Q: The target is the UPF0102 protein DI579_01150 from Lawsonella: MTDTLTPQELGVLGENLAVQWLEDRHYTIVDRNVRIPGIRGELDIIAFDTETTELVFVEVKTRTTTIAGWPEEAITRKKARTIRMVASEWLSHAYEEPPEGFPDHRGLRFDVLSLLGNPTEGFSFRHFRDVLS

The starting binder is this nanobody: EVQLVESGGGVVQPGGSLRLSCAASGFLISKRFMSWVRQAPGKGPEWVSSIYGDNGFTLYADSVKGRFTISRDNSKNTLYLQMNSLRPEDTALYYCARDFILGGDGGPGYSSQGTLVTVSS

Predicted structure:
Amino acid sequence: MTDTLTPQELGVLGENLAVQWLEDRHYTIVDRNVRIPGIRGELDIIAFDTETTELVFVEVKTRTTTIAGWPEEAITRKKARTIRMVASEWLSHAYEEPPEGFPDHRGLRFDVLSLLGNPTEGFSFRHFRDVLS
Amino acid sequence: EVQLVESGGGVVQPGGSLRLSCAASGFLISKRFMSWVRQAPGKGPEWVSSIYGDNGFTLYADSVKGRFTISRDNSKNTLYLQMNSLRPEDTALYYCARDFILGGDGGPGYSSQGTLVTVSS
């Protein structure tokens, strides 16, 4: 493979592919690239699963090589705390001032969407549901 | 019904330019990854460039960076490829495709039939 993607290009590409992948599978995108002032960390995608009626916080992991195989699906305890903290603060604002079309949901879910590939050969997707429960 | 119809191919001398167009119907190009793909005689398909998203995020194969520019006009639902500084190795059948880089288990793409670009003296 001769294509050279910067880490930034790969991250943006991976997130955009994830959005389209989710929408094709009956998710609606609620928010992206969420950062809360004063809190370290970021939420990649907040989506609504129309089939389960859950609000889903999705972490996107993207790799271009097969050297190490698939990206690790596990979330460290520190990352899990960060994800929950950002998500909790985001939810607090959303419940107080709901954005237009904010979905009624019956629960919360935290997922990982792993992508492996490159633009020349295409990407393979693995979806790990409910990784923090 | 999804349709992709391309145009703009032809014969050009090395160093010349061509602009390809791809008119889409049955979906909004602003909502999908759209790609240009080429296939040289006797070779497999080669990804050239893609565009996606409201901000028009673009990517290019190394072989065309700096010479080709992908763009779109969302009001006309049309994708473009401006090809400058053409070389003989750019000779190929060029076609546009929806979702091409979502290979693997990302779903099948749709593609046009293609327009021939020949770069020769």

Where do they meet?

A: The nanobody covers a helical face of the target from Glu9 to Arg25 and reaches its loop at Pro119 and Thr120. Numbering is sequential along each chain; changes are always in the binder, and the residues they contact are the target's. All structures and outcomes here are computed, not measured.

Q: Binder Phe33 touches Leu13, Asn16, Leu17 and Gln20, while Leu102 has no steady partner. Briefly: Phe33Val with Leu102Phe, and binding?

A: Predicted to improve, making this the baseline. Val33 keeps Leu17 and a backbone hydrogen bond to Gln20, and Phe102 meets Glu121. Binder Tyr52 gains Leu13, perhaps using the freed space.

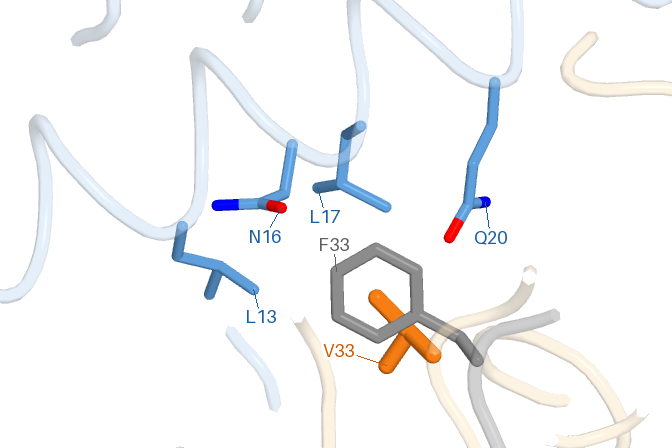
Phe33Val near Leu13 and Leu17, with the old side chain gray, the new one orange and target residues blue. Throughout, dashed lines are the polar contacts of just the one model drawn; the text counts only contacts that most of the models share.

Q: Tyr52 lies against Val12, Leu13 and Asn16; Gly103 and Gly106 only graze the target. Are Tyr52Asn, Gly103Arg and Gly106Asp bad news?

A: Yes, predicted binding suffers. Arg103 reaches Glu121 and Gly122, and Asp106 meets Phe125, but Asn52 scarcely reaches the helix. That lost packing may outweigh the gains.

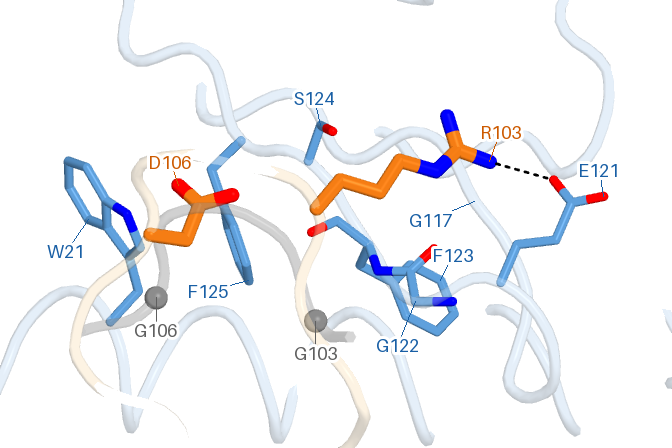
Gly103Arg and Gly106Asp near target Glu121 and Phe125, with the old binder laid onto the new pose.

Q: Tell me whether Tyr52Asn leaves binding better or worse when paired with Phe102Leu, which removes the ring beside Glu121.

A: Worse, by prediction. Leu102 retains Glu121, and Asn52 hydrogen-bonds to Asn16 but gives up Val12 and Leu13. That patch probably prefers a hydrophobic partner.

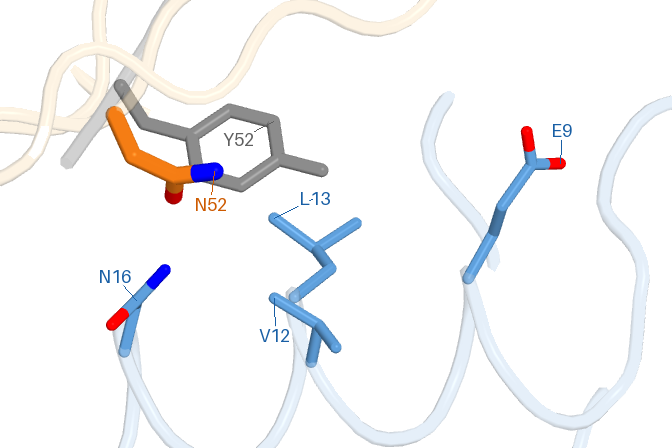
Tyr52Asn beside target Val12, Leu13 and Asn16.

Q: Tyr52 still covers that patch, and Asp54 and Asn55 lack steady contacts. What is your best estimate for Tyr52Met, Asp54Pro and Asn55Asp?

A: Binding strengthens, by this estimate, and all three carry forward. Met52 keeps tyrosine's partners, while binder Val33 gains packing against Gln20 and Trp47 against Leu5. Pro54 and Asp55 make no steady contact, so any contribution may come through loop shape.

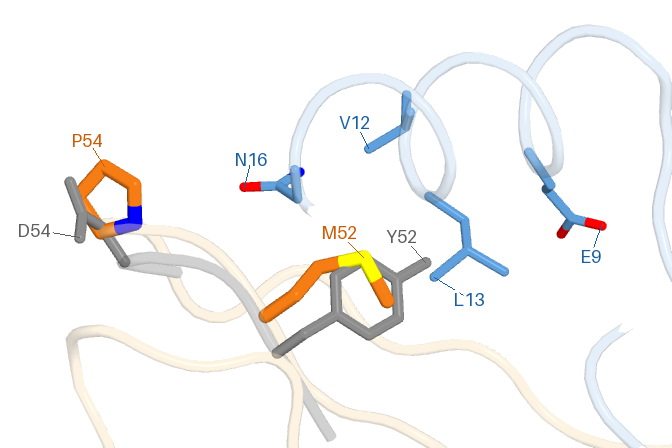
Tyr52Met and Asp54Pro, with target Val12, Leu13 and Asn16.

Q: Val33 touches Leu13, Leu17 and Gln20; Phe100 touches Leu13, Pro119 and Phe123. Could you tell me whether Val33Ala with Phe100Arg improves predicted affinity?

A: No, predicted affinity drops sharply. Ala33 keeps only its backbone bond, and Arg100 just brushes Thr120 and Gly122. Both withdraw hydrophobic packing, the likely cost.

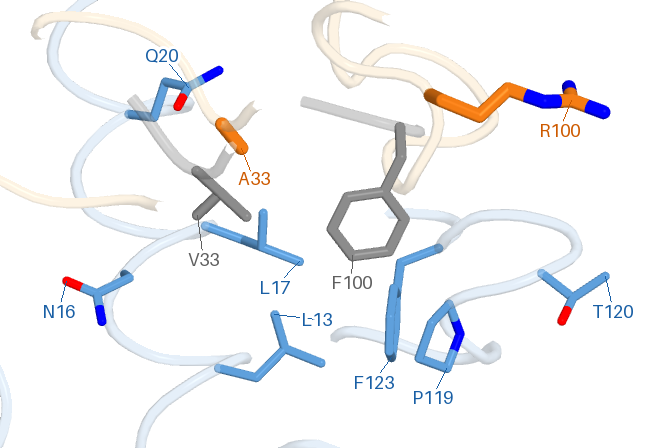
Phe100Arg and Val33Ala among target Leu13, Leu17 and Phe123.

Q: Arg32 touches Gln20 and forms a salt bridge with Asp24. Gly53 grazes Asn16, Phe57 covers Val12, and Asp105 contacts Arg25 and Phe125. Is the variant with Arg32Glu, Gly53Ser, Phe57Val and Asp105Phe predicted to bind less well than the baseline?

A: Yes, predicted binding is far weaker, and no reliable arrangement emerges. Glu32 might repel Asp24, but any of the changes could contribute.

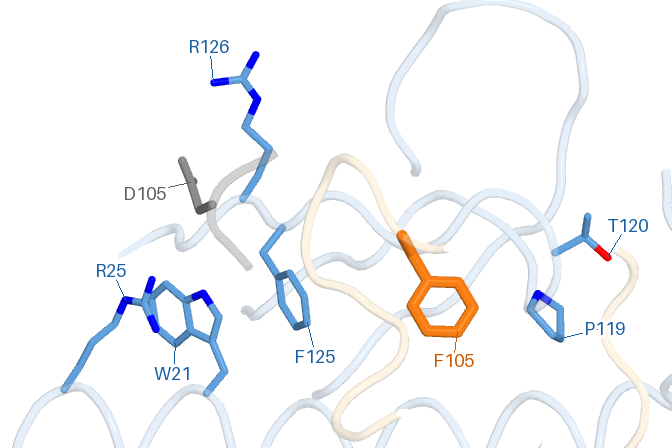
Asp105Phe near target Arg25 and Phe125, with the variant laid onto the earlier pose.

Q: Arg32 pairs with Asp24, Met52 covers the helix, and Ile101 skims Gly122, Phe123 and Phe125. Briefly: Arg32His, Met52Tyr and Ile101Phe?

A: They greatly impair predicted binding. The placement is too uncertain to read contacts from, though mostly uncharged histidine would be a poor salt-bridge partner.

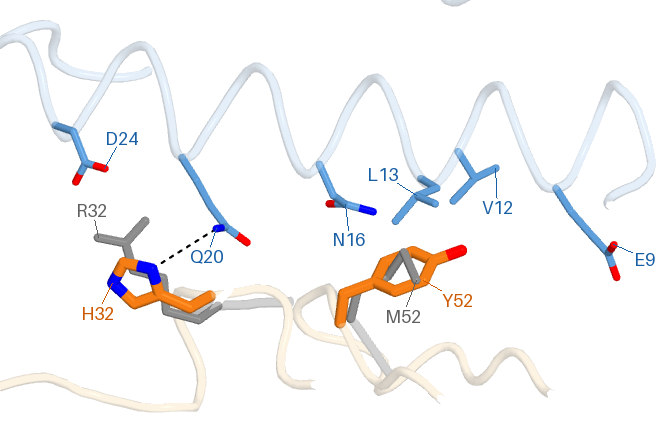
Met52Tyr and Arg32His with target Leu13, Asn16 and Asp24.

Q: Phe100 rests on Leu13, Pro119 and Phe123, Ile101 and Gly103 skim Phe123, and Asp105 contacts Arg25 and Phe125. Are Phe100Trp, Ile101Leu, Gly103Lys and Asp105Glu bad news?

A: No, predicted binding rises, and this becomes the baseline. Trp100 hydrogen-bonds to the backbone of Pro119 and Thr120. Leu101 packs against Leu17 and Pro119, and both it and Lys103 bond backbone to backbone with Phe123. The longer Glu105 forms a salt bridge with Arg25. Pairing along the target's strand plausibly helps, though no single change can be credited.

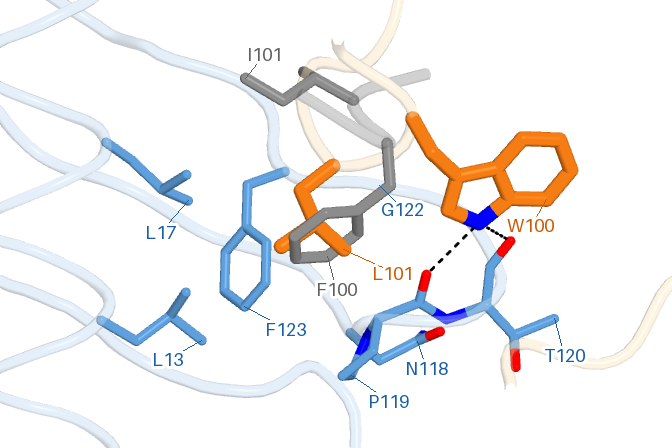
Phe100Trp and Ile101Leu beside target Leu17, Pro119 and Phe123.

Q: Trp100 holds those backbone bonds, and Phe102 now lies against Leu17, Gln20, Trp21 and Phe125. Do Trp100Ile and Phe102Leu leave binding better or worse?

A: Worse, as modelled. Ile100 trades the hydrogen bonds for hydrophobic packing, and Leu102 keeps only Phe125. Either loss could explain it.

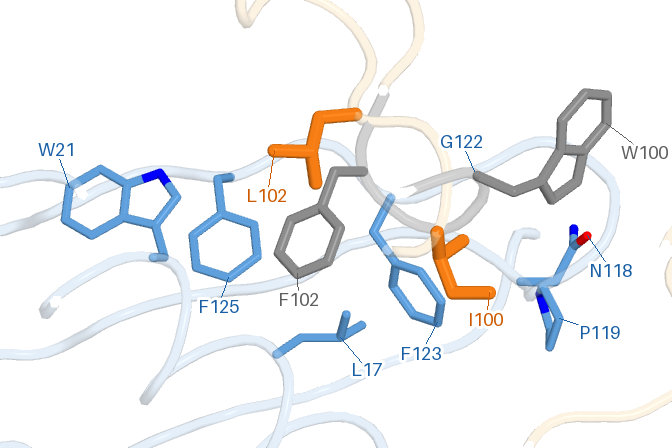
Trp100Ile and Phe102Leu near target Trp21, Pro119 and Phe125.

Q: Arg32 bridges to Asp24, Asp99 hydrogen-bonds to Gln20, and Phe102 sits against Trp21 and its neighbours. How do you estimate Arg32Gln, Asp99Thr and Phe102Leu affect binding?

A: They weaken it greatly, by this estimate. Gln32 bonds to Gln20 but forfeits the salt bridge, Thr99 hardly reaches Gln20, and Leu102 again holds only Phe125. Polar and aromatic losses probably add up.

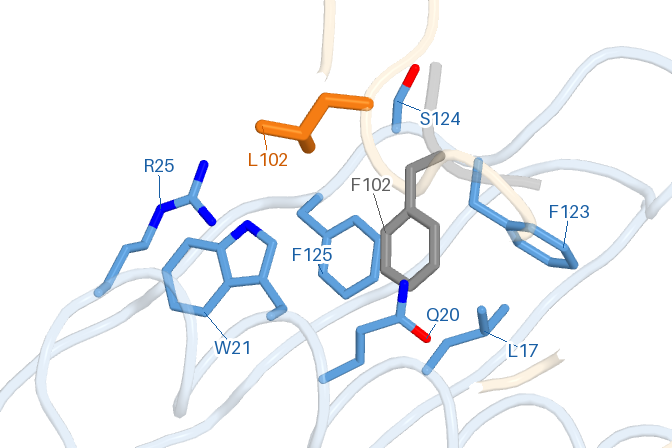
Phe102Leu among target Leu17, Trp21 and Phe125.

Q: Val33 has just its backbone bond to Gln20, Met52 touches Leu13 and Asn16, and Trp100 bonds to the target's loop. Do Val33Phe, Met52Phe and Trp100Gln improve predicted affinity?

A: No, predicted affinity is about steady, so the baseline stays. Phe33 adds helix packing, and Phe52 touches Asn16, Val19 and Gln20. Gln100 keeps the bonds to Pro119 and Thr120, suggesting a hydrogen-bond donor can stand in for the ring.

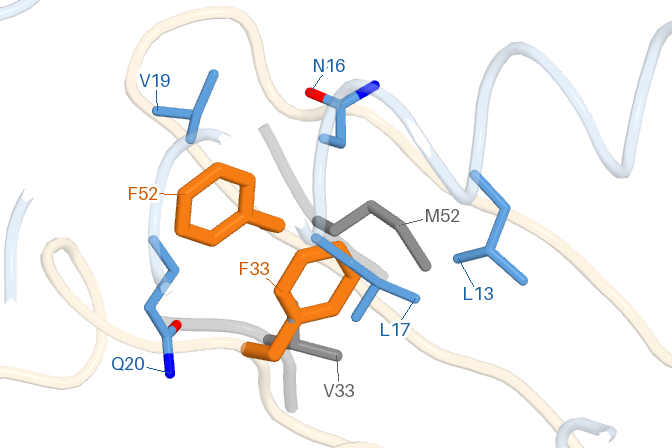
Val33Phe and Met52Phe along target Asn16, Val19 and Gln20.

Q: Phe57 covers Glu9, Val12 and Leu13; Leu59 covers Leu5, Glu9 and Leu13; Asp99 bonds to Gln20. Would the variant with Phe57Tyr, Leu59Ile and Asp99Phe be expected to bind less well than the baseline?

A: Yes, it is predicted to bind more weakly. Ile59 keeps the same partners, so likelier causes are Tyr57 losing Leu13 and Phe99 losing the hydrogen bond.

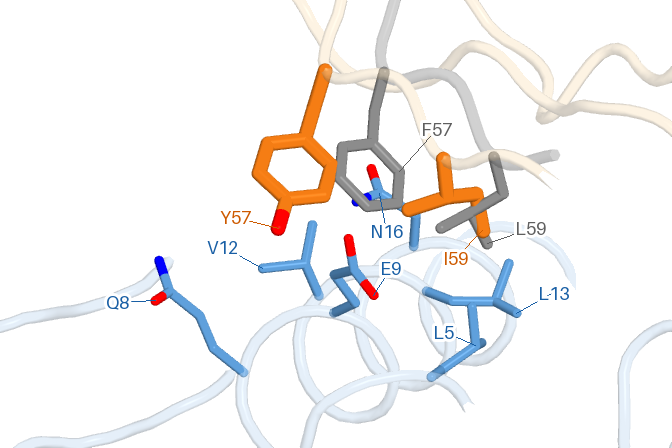
Phe57Tyr and Leu59Ile beside target Leu5, Glu9 and Leu13.

Q: Lys31 grazes Gln20, Met52 sits on the helix, Leu101 pairs with Phe123, and Glu105 with Arg25. Briefly: Lys31Glu, Met52Trp, Leu101Thr and Glu105His?

A: They impair predicted binding. The nanobody sits differently, with Trp52 on target Gly107 and Leu108, Thr101 on target Asp104, and His105 without a steady partner. Losing hydrophobic and charged anchors may permit the move.

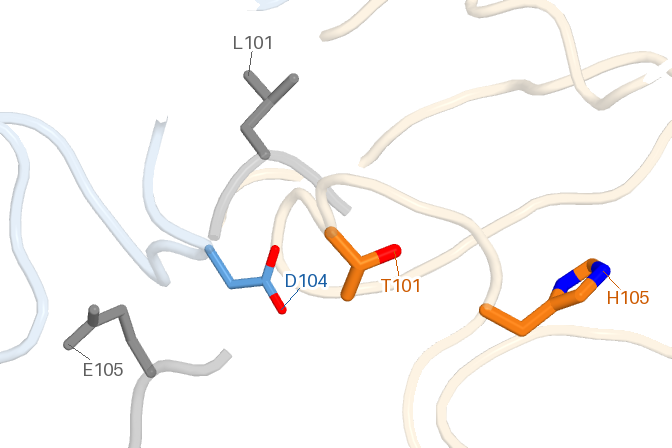
Leu101Thr and Glu105His with target Asp104, the old binder laid onto the new pose.

Q: Met52 touches Leu13 and Asn16, Leu101 packs against Leu17 and Pro119, and Gly106 brushes Arg25. Is binding better or worse with Met52Thr, Leu101Thr and Gly106Tyr?

A: Worse, by prediction. Thr52 hydrogen-bonds to Asn16, and Tyr106 to Asp24 and Arg25, but the threonines give up Leu13 and Pro119. The new bonds apparently cannot repay the lost packing.

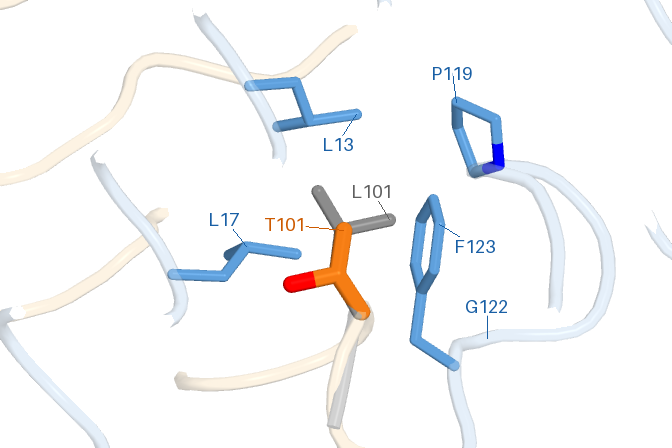
Leu101Thr near target Leu17, Pro119 and Phe123.

Q: Val33 bonds to Gln20, and Lys103 lies along Gly122 and Phe123. What is your estimate for Val33Trp with Lys103Asn?

A: Binding is expected to weaken greatly. Trp33 gains Leu13 and Leu17, but Asn103 loses the backbone bond to Phe123, and binder Leu59 leaves Leu5. Tryptophan's bulk may shift the binder, or asparagine may unsettle the strand pairing.

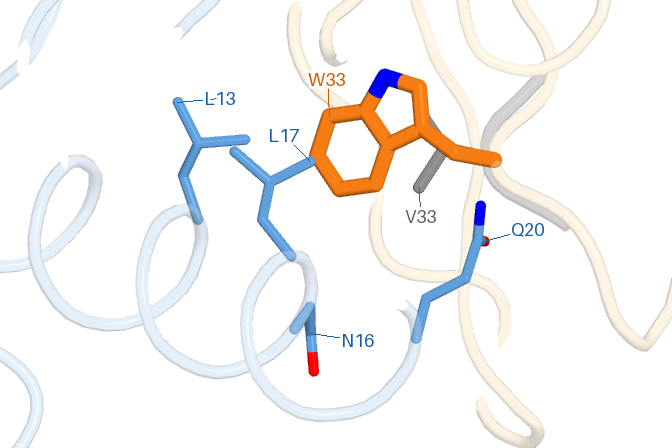
Val33Trp beside target Leu13, Leu17 and Gln20.

Q: Phe57 touches Glu9, Val12 and Leu13; Leu101 packs against Leu17 and Pro119. Could you tell me whether Phe57Trp with Leu101Ile improves predicted affinity?

A: No, computed affinity drops. Both keep their partners, and Ile101 adds packing against Phe123, though binder Leu59 loses Glu9. The contacts do not clearly explain this.

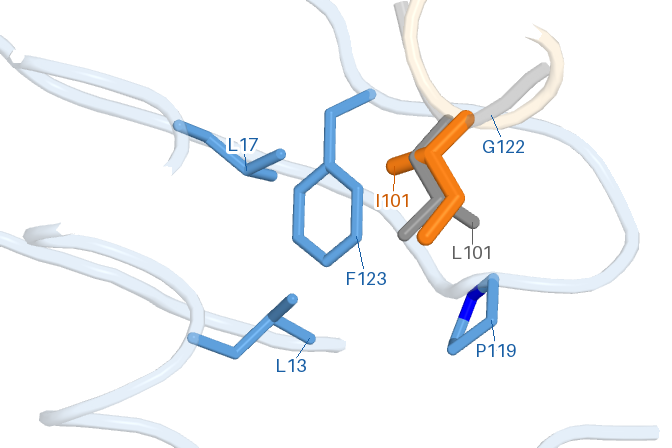
Leu101Ile among target Leu17, Pro119 and Phe123.

Q: Arg32 holds Gln20 and Asp24, while Phe57 and Leu59 together cover Leu5, Glu9, Val12 and Leu13. Is the variant with Arg32Lys, Phe57Trp and Leu59Trp expected to bind less well than the baseline?

A: Yes, predicted binding is much weaker. Lys32 keeps the salt bridge but loses Gln20, Trp57 loses Val12, and Trp59 trades Leu5 and Glu9 for Pro119. The tryptophans may crowd the helix, and charge alone may not replace arginine.

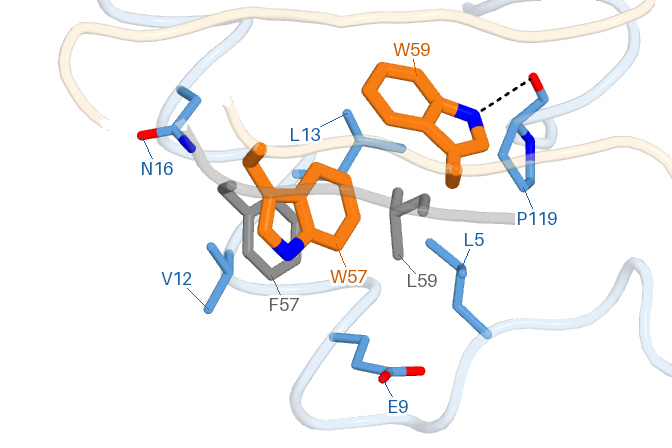
Phe57Trp and Leu59Trp near target Glu9, Leu13 and Pro119.

Q: Which design is best overall?

A: The one carrying Phe33Val, Tyr52Met, Asp54Pro, Asn55Asp, Phe100Trp, Ile101Leu, Leu102Phe, Gly103Lys and Asp105Glu. It is predicted to bind far better than the start, with a confidently modelled interface. Its sequence is: EVQLVESGGGVVQPGGSLRLSCAASGFLISKRVMSWVRQAPGKGPEWVSSIMGPDGFTLYADSVKGRFTISRDNSKNTLYLQMNSLRPEDTALYYCARDWLFKGEGGPGYSSQGTLVTVSS

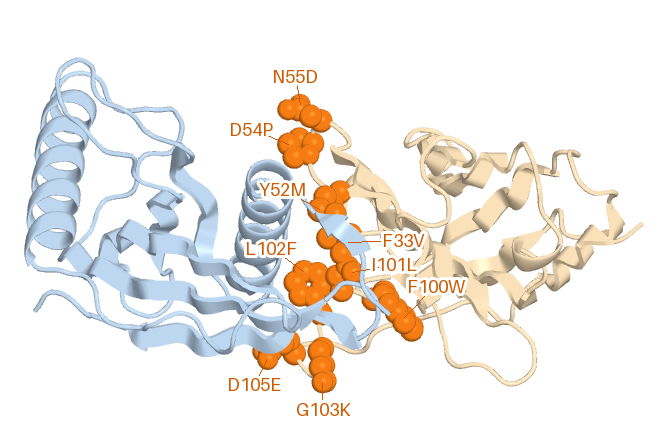
The final complex, with the target pale blue, the binder pale orange and side chains that differ from the start as orange spheres.

Q: What does this target want from a binder?

A: The predictions favor hydrophobic cover of its helix from binder Met52, Phe57 and Leu59, with Leu101 against Leu17 and an aromatic ring at 102 against Trp21 and Phe125. They favor a hydrogen-bond donor at 100, backbone pairing of 101 and 103 with Phe123, and polar anchors from Arg32 to Asp24, Asp99 to Gln20 and Glu105 to Arg25.

Because the changes come in groups, each preference is an inference. With that caution, the predictions argue against replacing Arg32 or Asp99, putting small polar residues at 52 or 101, shrinking Phe102, or placing tryptophan at 33, 57 or 59.